The target was ribose 5-phosphate isomerase B.

Target sequence: MKIAIGSDHAGFELKQEVVKFLKRKKVFFKDFGTFAKESCDYPKIAFPVARAVSKGKFDRGILLCGSGVGMAVAANRIKGIRAVNVKDLYTARQSREHGDANVLCLAGRRLSPKKALRILEVWLTTPFSEEERHKRRIRQLDRFTFS

Starting binder: DILARQAREYDRAVAALRKTPAGRRFLRLLERQDRAAKRLGKPPAHYDIREMSEADAAAIVERVEGIEDDEEFYERFMELMDEYEDAARERRAR

Predicted complex (target, then binder):
């Protein structure tokens, strides 16, 4: 499993903790930025990460900003992306089992590093359930075209 | 656990590369890449080398080992590793 990871300035510090966790777990990844705490526009990070996942170059993405909300909005503009803003273990698990979520958005200003890493571990290790009702709903998402 | 299995596969690949001269030279380039990224303030990465052959390692070593400038090395090594990983992913996708 290979991860595309990115943050804006508000998610930068939490991203550094996530990168340390990924290195410790020997998870393959590439960091798309930002590379400093200077202000940056979150779509400029979210779109490249989401496109790389959409093309199949990366298996999943992790996007961090202040609340996680903006990253999810931006990433979901890319076809085939199912980005979720997650604040607890239940939602982390459900986003995988039922939604086959491929981009995780974390709140860099709301989550402690400890809680964020617990969420991340659950999210990375929870498989999609493969139930037909969930597959059907995902096909409806994937067929949708913005007009 | 998917993460634990992947970590074991990675460790086995590193051990296999360590047994050959080309593999050992390649592993030193991975360490150099990490140092260069940190020094230059460039993005870190962790490359998927689980299926890397001695020939793959040798080919990469020959193309970058002589590059003395860390920024030039960083960019070239990253480019070659991206190409390698894309090819490896295509071989696994069936």
């Amino acid at each position: 499993m290979k991860i595309a990871i990115g943050s804006d300035h508000a998610g930068f510090e939490l991203k550094q903790e996530v990168v340390k966790f990924l290195k410790r777990k020997k998870v393959f990844f590439k960091d798309f930025g930002t590379f400093a705490k200077e202000s940056c526009d979150y779509p400029k990070i979210a779109f490249p990460v989401a496109r790389a996942v959409s093309k199949g170059k990366f298996d999943r993405g992790i996007l961090l900003c202040g609340s996680g909300v903006g990253m999810a909005v931006a990433a979901n503009r890319i076809k085939g992306i199912r980005a979720v803003n997650v604040k607890d273990l239940y939602t982390a698990r459900q986003s995988r089992e039922h939604g086959d979520a491929n981009v995780l958005c974390l709140a860099g200003r709301r989550l402690s590093p400890k809680k964020a890493l617990r969420i991340l571990e659950v999210w990375l290790t929870t498989p999609f359930s493969e139930e037909e009702r969930h597959k059907r709903r995902i096909r409806q998402l994937d067929r949708f075209t913005f007009s | 656990d998917i993460l634990a299995r992947q970590a074991r596969e990675y460790d086995r690949a590193v051990a296999a590369l360590r047994k050959t001269p080309a593999g050992r030279r390649f592993l030193r380039l991975l360490e150099r890449q990490d140092r260069a990224a940190k020094r230059l303030g460039k993005p870190p990465a962790h490359y998927d080398i689980r299926e890397m052959s001695e020939a793959d390692a040798a080919a990469i070593v020959e193309r970058v080992e002589g590059i003395e400038d860390d920024e030039e090395f960083y960019e070239r090594f990253m480019e070659l590793m991206d190409e390698y990983e894309d090819a490896a992913r295509e071989r696994r996708a069936r």

Every structure and outcome here was computed, and none was confirmed by experiment.

Round 1 tried A88V, which produced essentially unaltered predicted binding. Position 88 sat in the binder's fourth helix, where neither alanine nor the larger, branched valine kept up any contact with the target. The starting design remained the running best.

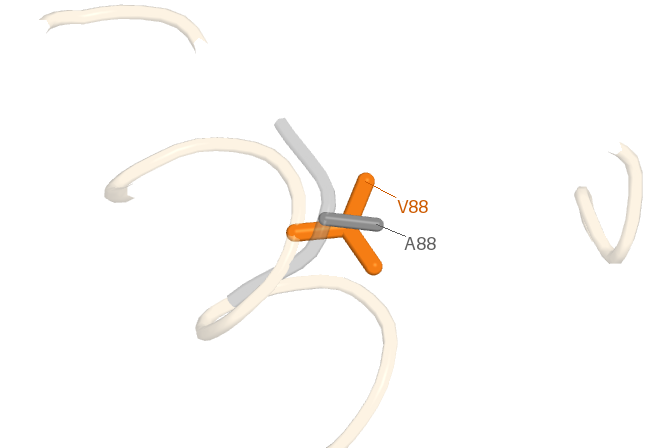
A88V, with the old side chain in gray and the new one in orange; target residues, blue in these close-ups, are too distant to appear here. Here and below, any dashes link polar atoms that lie close in one sampled model; some don't hold up in repeat predictions, and the text doesn't count them.

For the Q33H variant in round 2, the computed strength of binding held steady. This position in the binder's second helix had no lasting contact with the target as either glutamine or histidine, so there was presumably little to gain or lose. Q33 stayed.

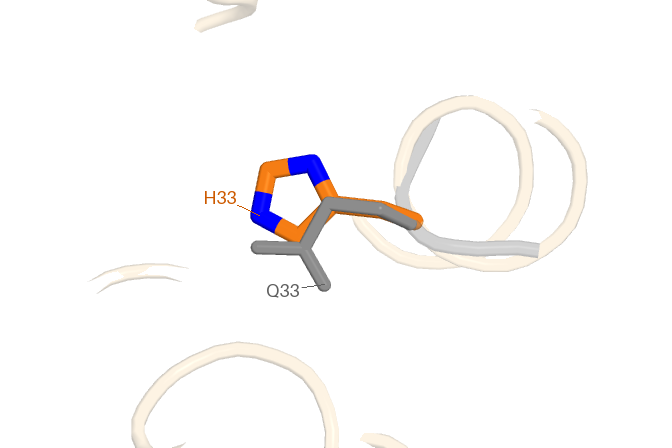
Q33H, with no target residue near enough to be drawn.

Relative to the running best, Y10M in round 3 was predicted to disfavor complex formation. The tyrosine, in the binder's first helix, rested against the target's F28. Methionine did too, and the binder's H46 even gained a hydrogen bond to the backbone of target V27, so the contacts alone did not explain the drop. A flat, rigid ring may have suited the phenylalanine better than a flexible chain. Y10 was retained.

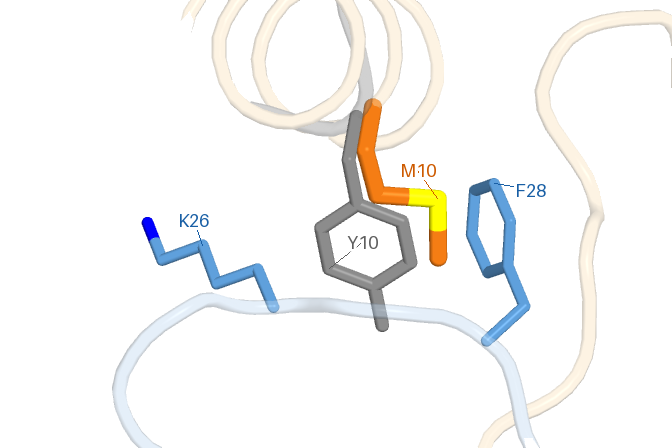
Y10M beside target residues K26 and F28.

Round 4 brought G66A, a binder expected to be on par with the running best. Adding a methyl group to this loop position left it as uninvolved with the target as before, and the replacement was set aside.

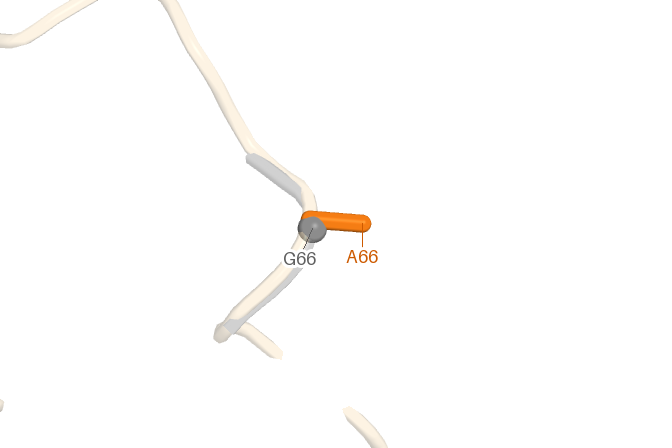
G66A, with no target residue close enough to show.

What H46F produced in round 5 was tighter predicted binding. The histidine, in a binder loop, lay against target K26, V27, F28 and F29, and its backbone formed a hydrogen bond with that of F29. Phenylalanine preserved all of this. Meanwhile, the binder's Q6 gained a hydrogen bond to the backbone of target K26, and its Y10 came to rest against the same lysine. The less polar ring probably fitted this largely hydrophobic patch better, and may have helped the first helix settle alongside. H46F joined the running best.

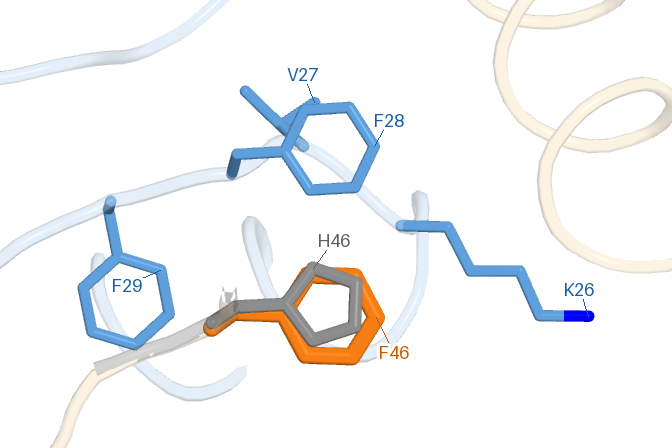
H46F with target residues K26, V27, F28 and F29.

With P43G in round 6, the modelled strength of binding grew. Proline, in the same binder loop, had pressed against target D31 and F35, whereas glycine only grazed them. Reduced contact was no obvious reason for a gain, but removing the rigid ring may have relieved crowding or let the loop adopt a more comfortable shape. P43G was carried forward alongside H46F.

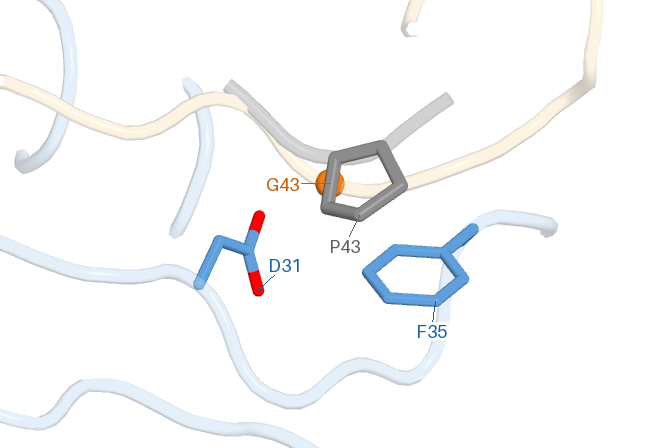
P43G next to target residues D31 and F35.

In round 7, D11Y seemed to leave predicted complex formation unaffected. The aspartate in the binder's first helix had formed a salt bridge with target K26, and tyrosine leaned against that lysine instead. Lysine offers both a charged tip and a hydrocarbon stem, so one interaction may have compensated for the other. D11 stayed.

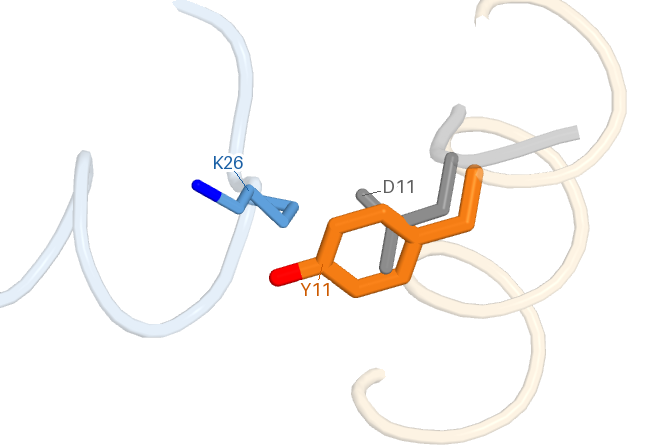
D11Y and the target's K26.

Round 8 tested D48Y, giving a binder expected to be far looser than the running best. Both residues at this loop position touched target F28, but contacts shifted elsewhere. The binder's Q6 lost its hold on F28 and its hydrogen bond to the K26 backbone, and binder E85 no longer lay against target K2. New contacts, from binder Q6 to target M1 and binder P44 to target V19, did not make up the difference. The aspartate may have helped organize the binder around F28, and it was kept.

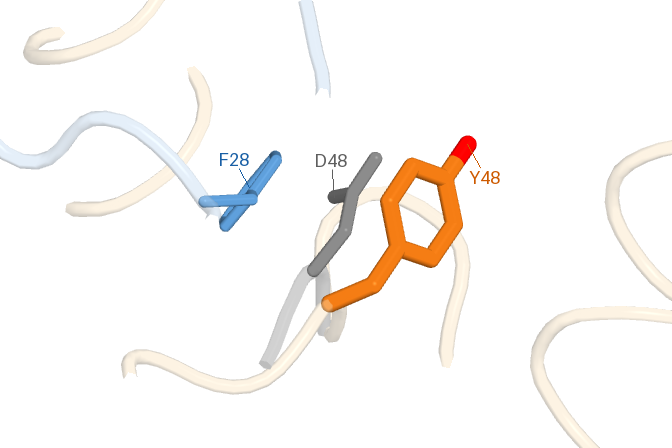
D48Y beside the target's F28.

D86E, in round 9, produced about the same computed binding. The aspartate on the binder's fourth helix only brushed target K57 in this model, and glutamate, with the same charge and a longer reach, found no consistent partner. The running best was unchanged.

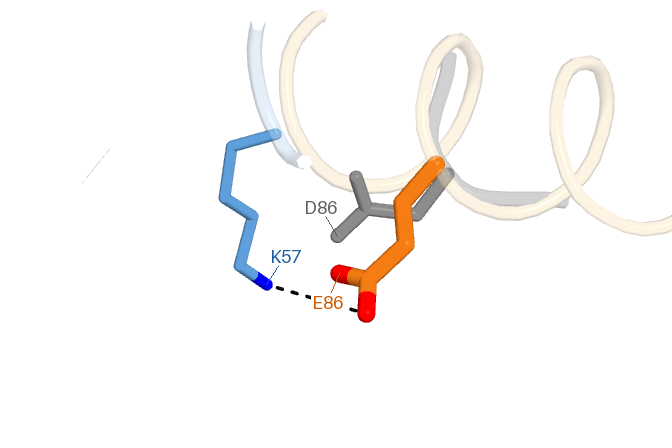
D86E with target residue K57.

For G41M in round 10, the predicted strength of binding persisted. The binder's loop glycine had skimmed target F35, and methionine made only glancing contact with F35 and A36. The added hydrophobic chain apparently found nowhere to bury itself, and it was not adopted.

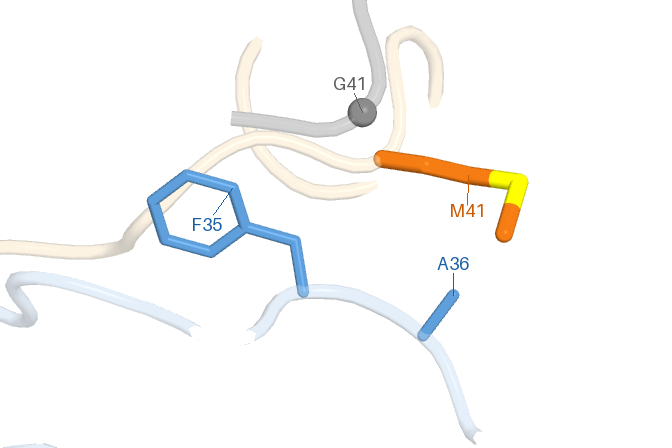
G41M near target residues F35 and A36.

Compared with the running best, G43K in round 11 was predicted to strongly disfavor complex formation. Lysine restored the close contact with target D31 and F35 that glycine had given up, and added a hydrogen bond to target Q16. Both proline and lysine thus touched more of the target than glycine yet fared worse, suggesting that this loop position needed smallness or backbone freedom more than extra contact. G43 remained.

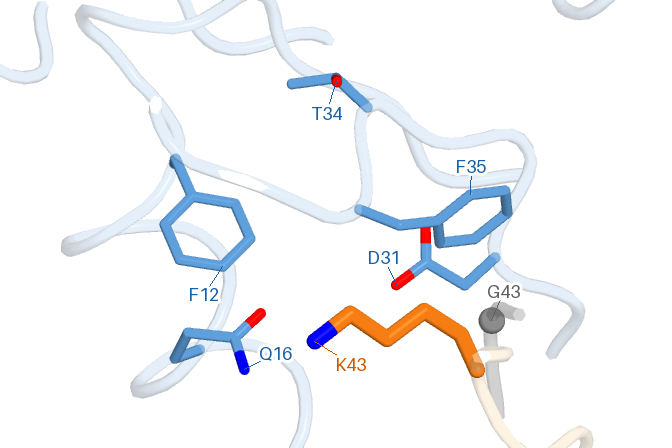
G43K among target residues F12, Q16, D31, T34 and F35.

Round 12 introduced Y47W, and the binder was modelled as roughly level with the running best. The loop tyrosine had lightly touched target F28, and tryptophan made similarly faint contact with K2 and F28. A salt bridge appeared between binder D82 and target K57 without any clear benefit, so Y47 stayed.

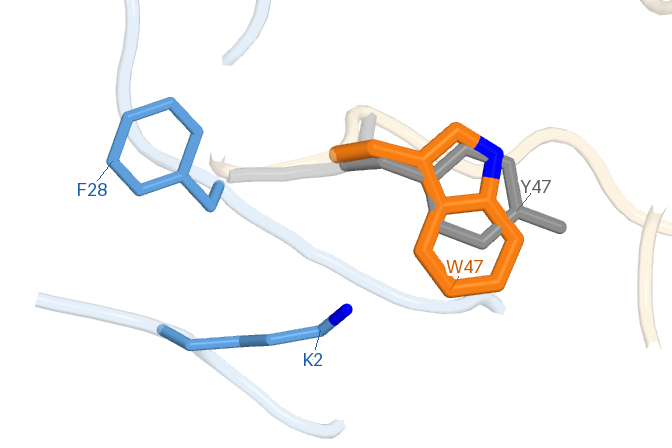
Y47W with target residues K2 and F28.

What Q6I produced in round 13 was weaker predicted binding. From the binder's first helix, glutamine had formed hydrogen bonds to the backbone of target M1 and K26 while resting on F28. Isoleucine kept the F28 contact, but its side chain had no way to make those bonds, and binder L3 also lost touch with target L124. The polar amide probably helped anchor the helix. Q6 was retained.

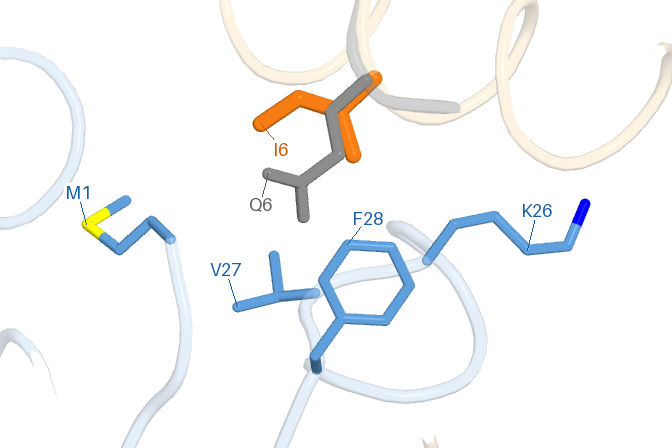
Q6I with target residues M1, K26, V27 and F28.

For the D48T variant in round 14, the computed strength of binding shrank sharply. Threonine still met target F28 from the loop, but binder Q6 lost its F28 contact and K26 hydrogen bond, and binder L3 parted from target L124. The binder's I2, P44 and Y47 gained contacts with target T125, V19 and F28, respectively. Because threonine is close to aspartate in size, bulk alone seemed an unlikely explanation for this position's sensitivity. D48 stayed.

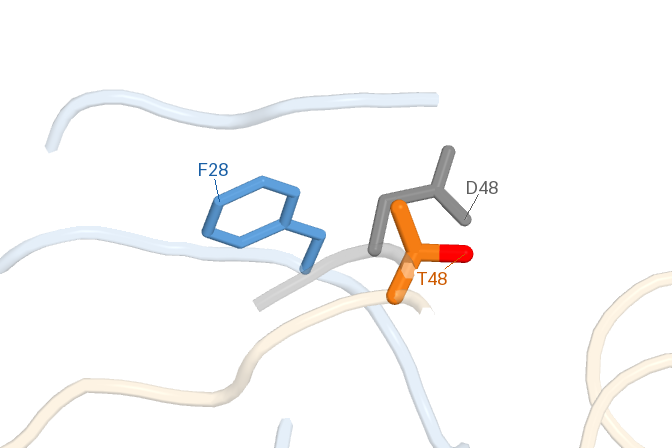
D48T next to the target's F28.

Relative to the running best, Y10E in round 15 was predicted to make complex formation less favorable. The first-helix tyrosine by now lay against both K26 and F28 of the target. Glutamate kept only F28, and formed no salt bridge with the lysine despite its opposite charge. Together with the methionine result, this pointed to a preference for an aromatic ring, and Y10 was kept.

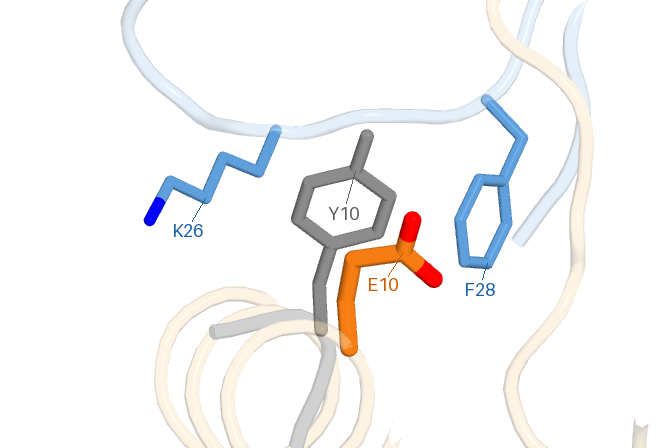
Y10E beside target residues K26 and F28.

Round 16 tried D48L, yielding a binder expected to be much looser than the running best. Leucine maintained the loop's contact with target F28, while binder I2 and P44 gained contacts with target T125 and V19. Nothing was visibly lost, so the contacts did not account for the result. Tyrosine, threonine and leucine all lacked aspartate's negatively charged carboxylate, which may have supported the loop's shape or complemented the target's nearby lysines. D48 again stayed.

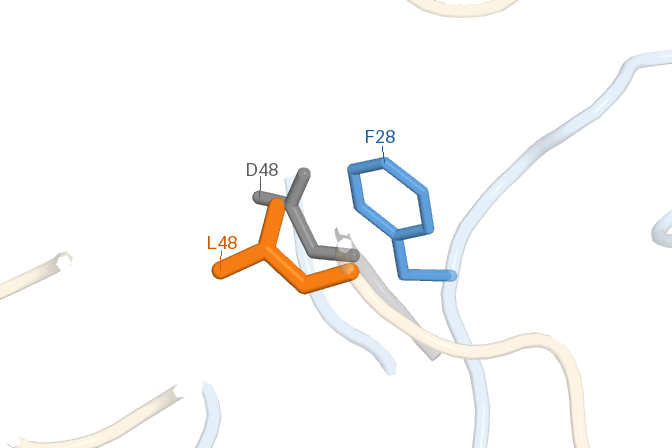
D48L and target residue F28.

D1T, in round 17, produced no appreciable change in modelled binding. The aspartate at the binder's amino terminus had only grazed target T125, and threonine made no sustained contact. So marginal an interaction was apparently dispensable, and the running best stood.

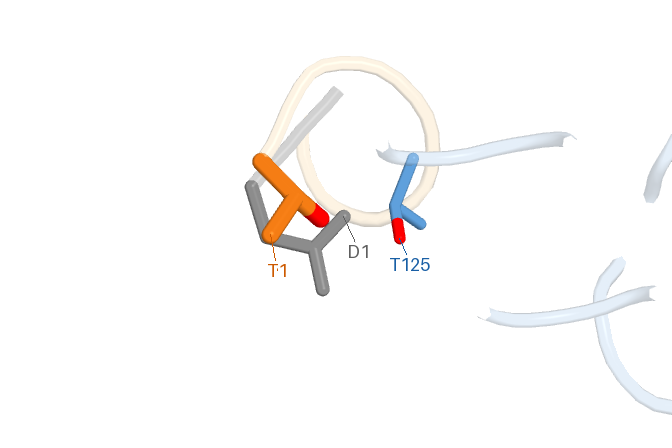
D1T near the target's T125.

With P44E in round 18, the predicted strength of binding grew. The binder's loop proline had sat against target F29 and D31. Glutamate gave up that packing but kept the backbone hydrogen bond to D31 and formed a salt bridge with target K23. The new charge pair plausibly outweighed both the lost packing and a potentially repulsive approach of binder K38 to the same lysine. P44E was kept.

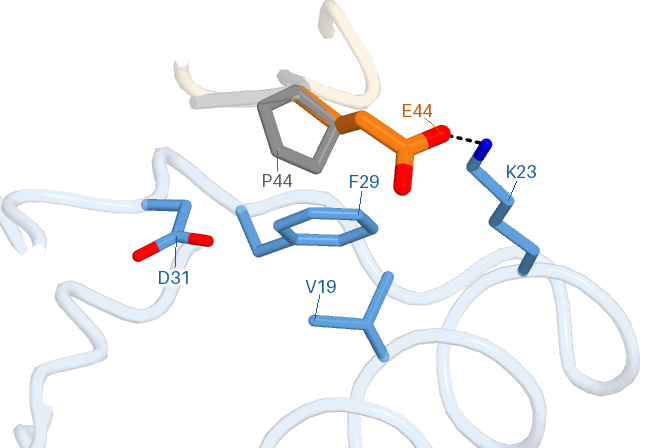
P44E with target residues V19, K23, F29 and D31.

The best design overall was therefore P43G+P44E+H46F. It was predicted to bind far better than the starting design, with a confidently modelled interface.

Final binder: DILARQAREYDRAVAALRKTPAGRRFLRLLERQDRAAKRLGKGEAFYDIREMSEADAAAIVERVEGIEDDEEFYERFMELMDEYEDAARERRAR

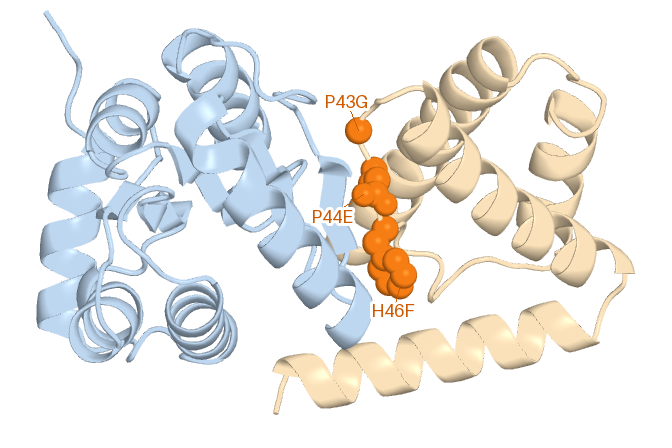
The whole final complex, with the target in pale blue, the binder in pale orange and the replacements P43G+P44E+H46F as orange spheres.

Taken together, the predictions favored a binder that surrounded the target's F28 and laid a loop along its strand, with backbone hydrogen bonds to F29 and D31. In that binder loop, they preferred tiny, flexible glycine at 43, an acidic side chain at 44 able to reach target K23, a hydrophobic aromatic ring at 46 and aspartate at 48. On the first helix, they favored glutamine at 6 to bond with the target's backbone and tyrosine at 10 to lie against K26 and F28. In the final model, the binder's D82, E85, D86 and R89 also formed salt bridges with target K30, K2, K57 and D59, respectively, although no round tested removing those charges.

The largest predicted penalties came from replacing the binder's D48 or putting lysine at 43, followed by giving up the amide at 6 or the ring at 10. Replacements at positions with little or no target contact made no clear difference. Extra contact alone was a poor guide to predicted binding, which seemed to depend more on the loop's fit and on matching each side chain to its neighbors on the target.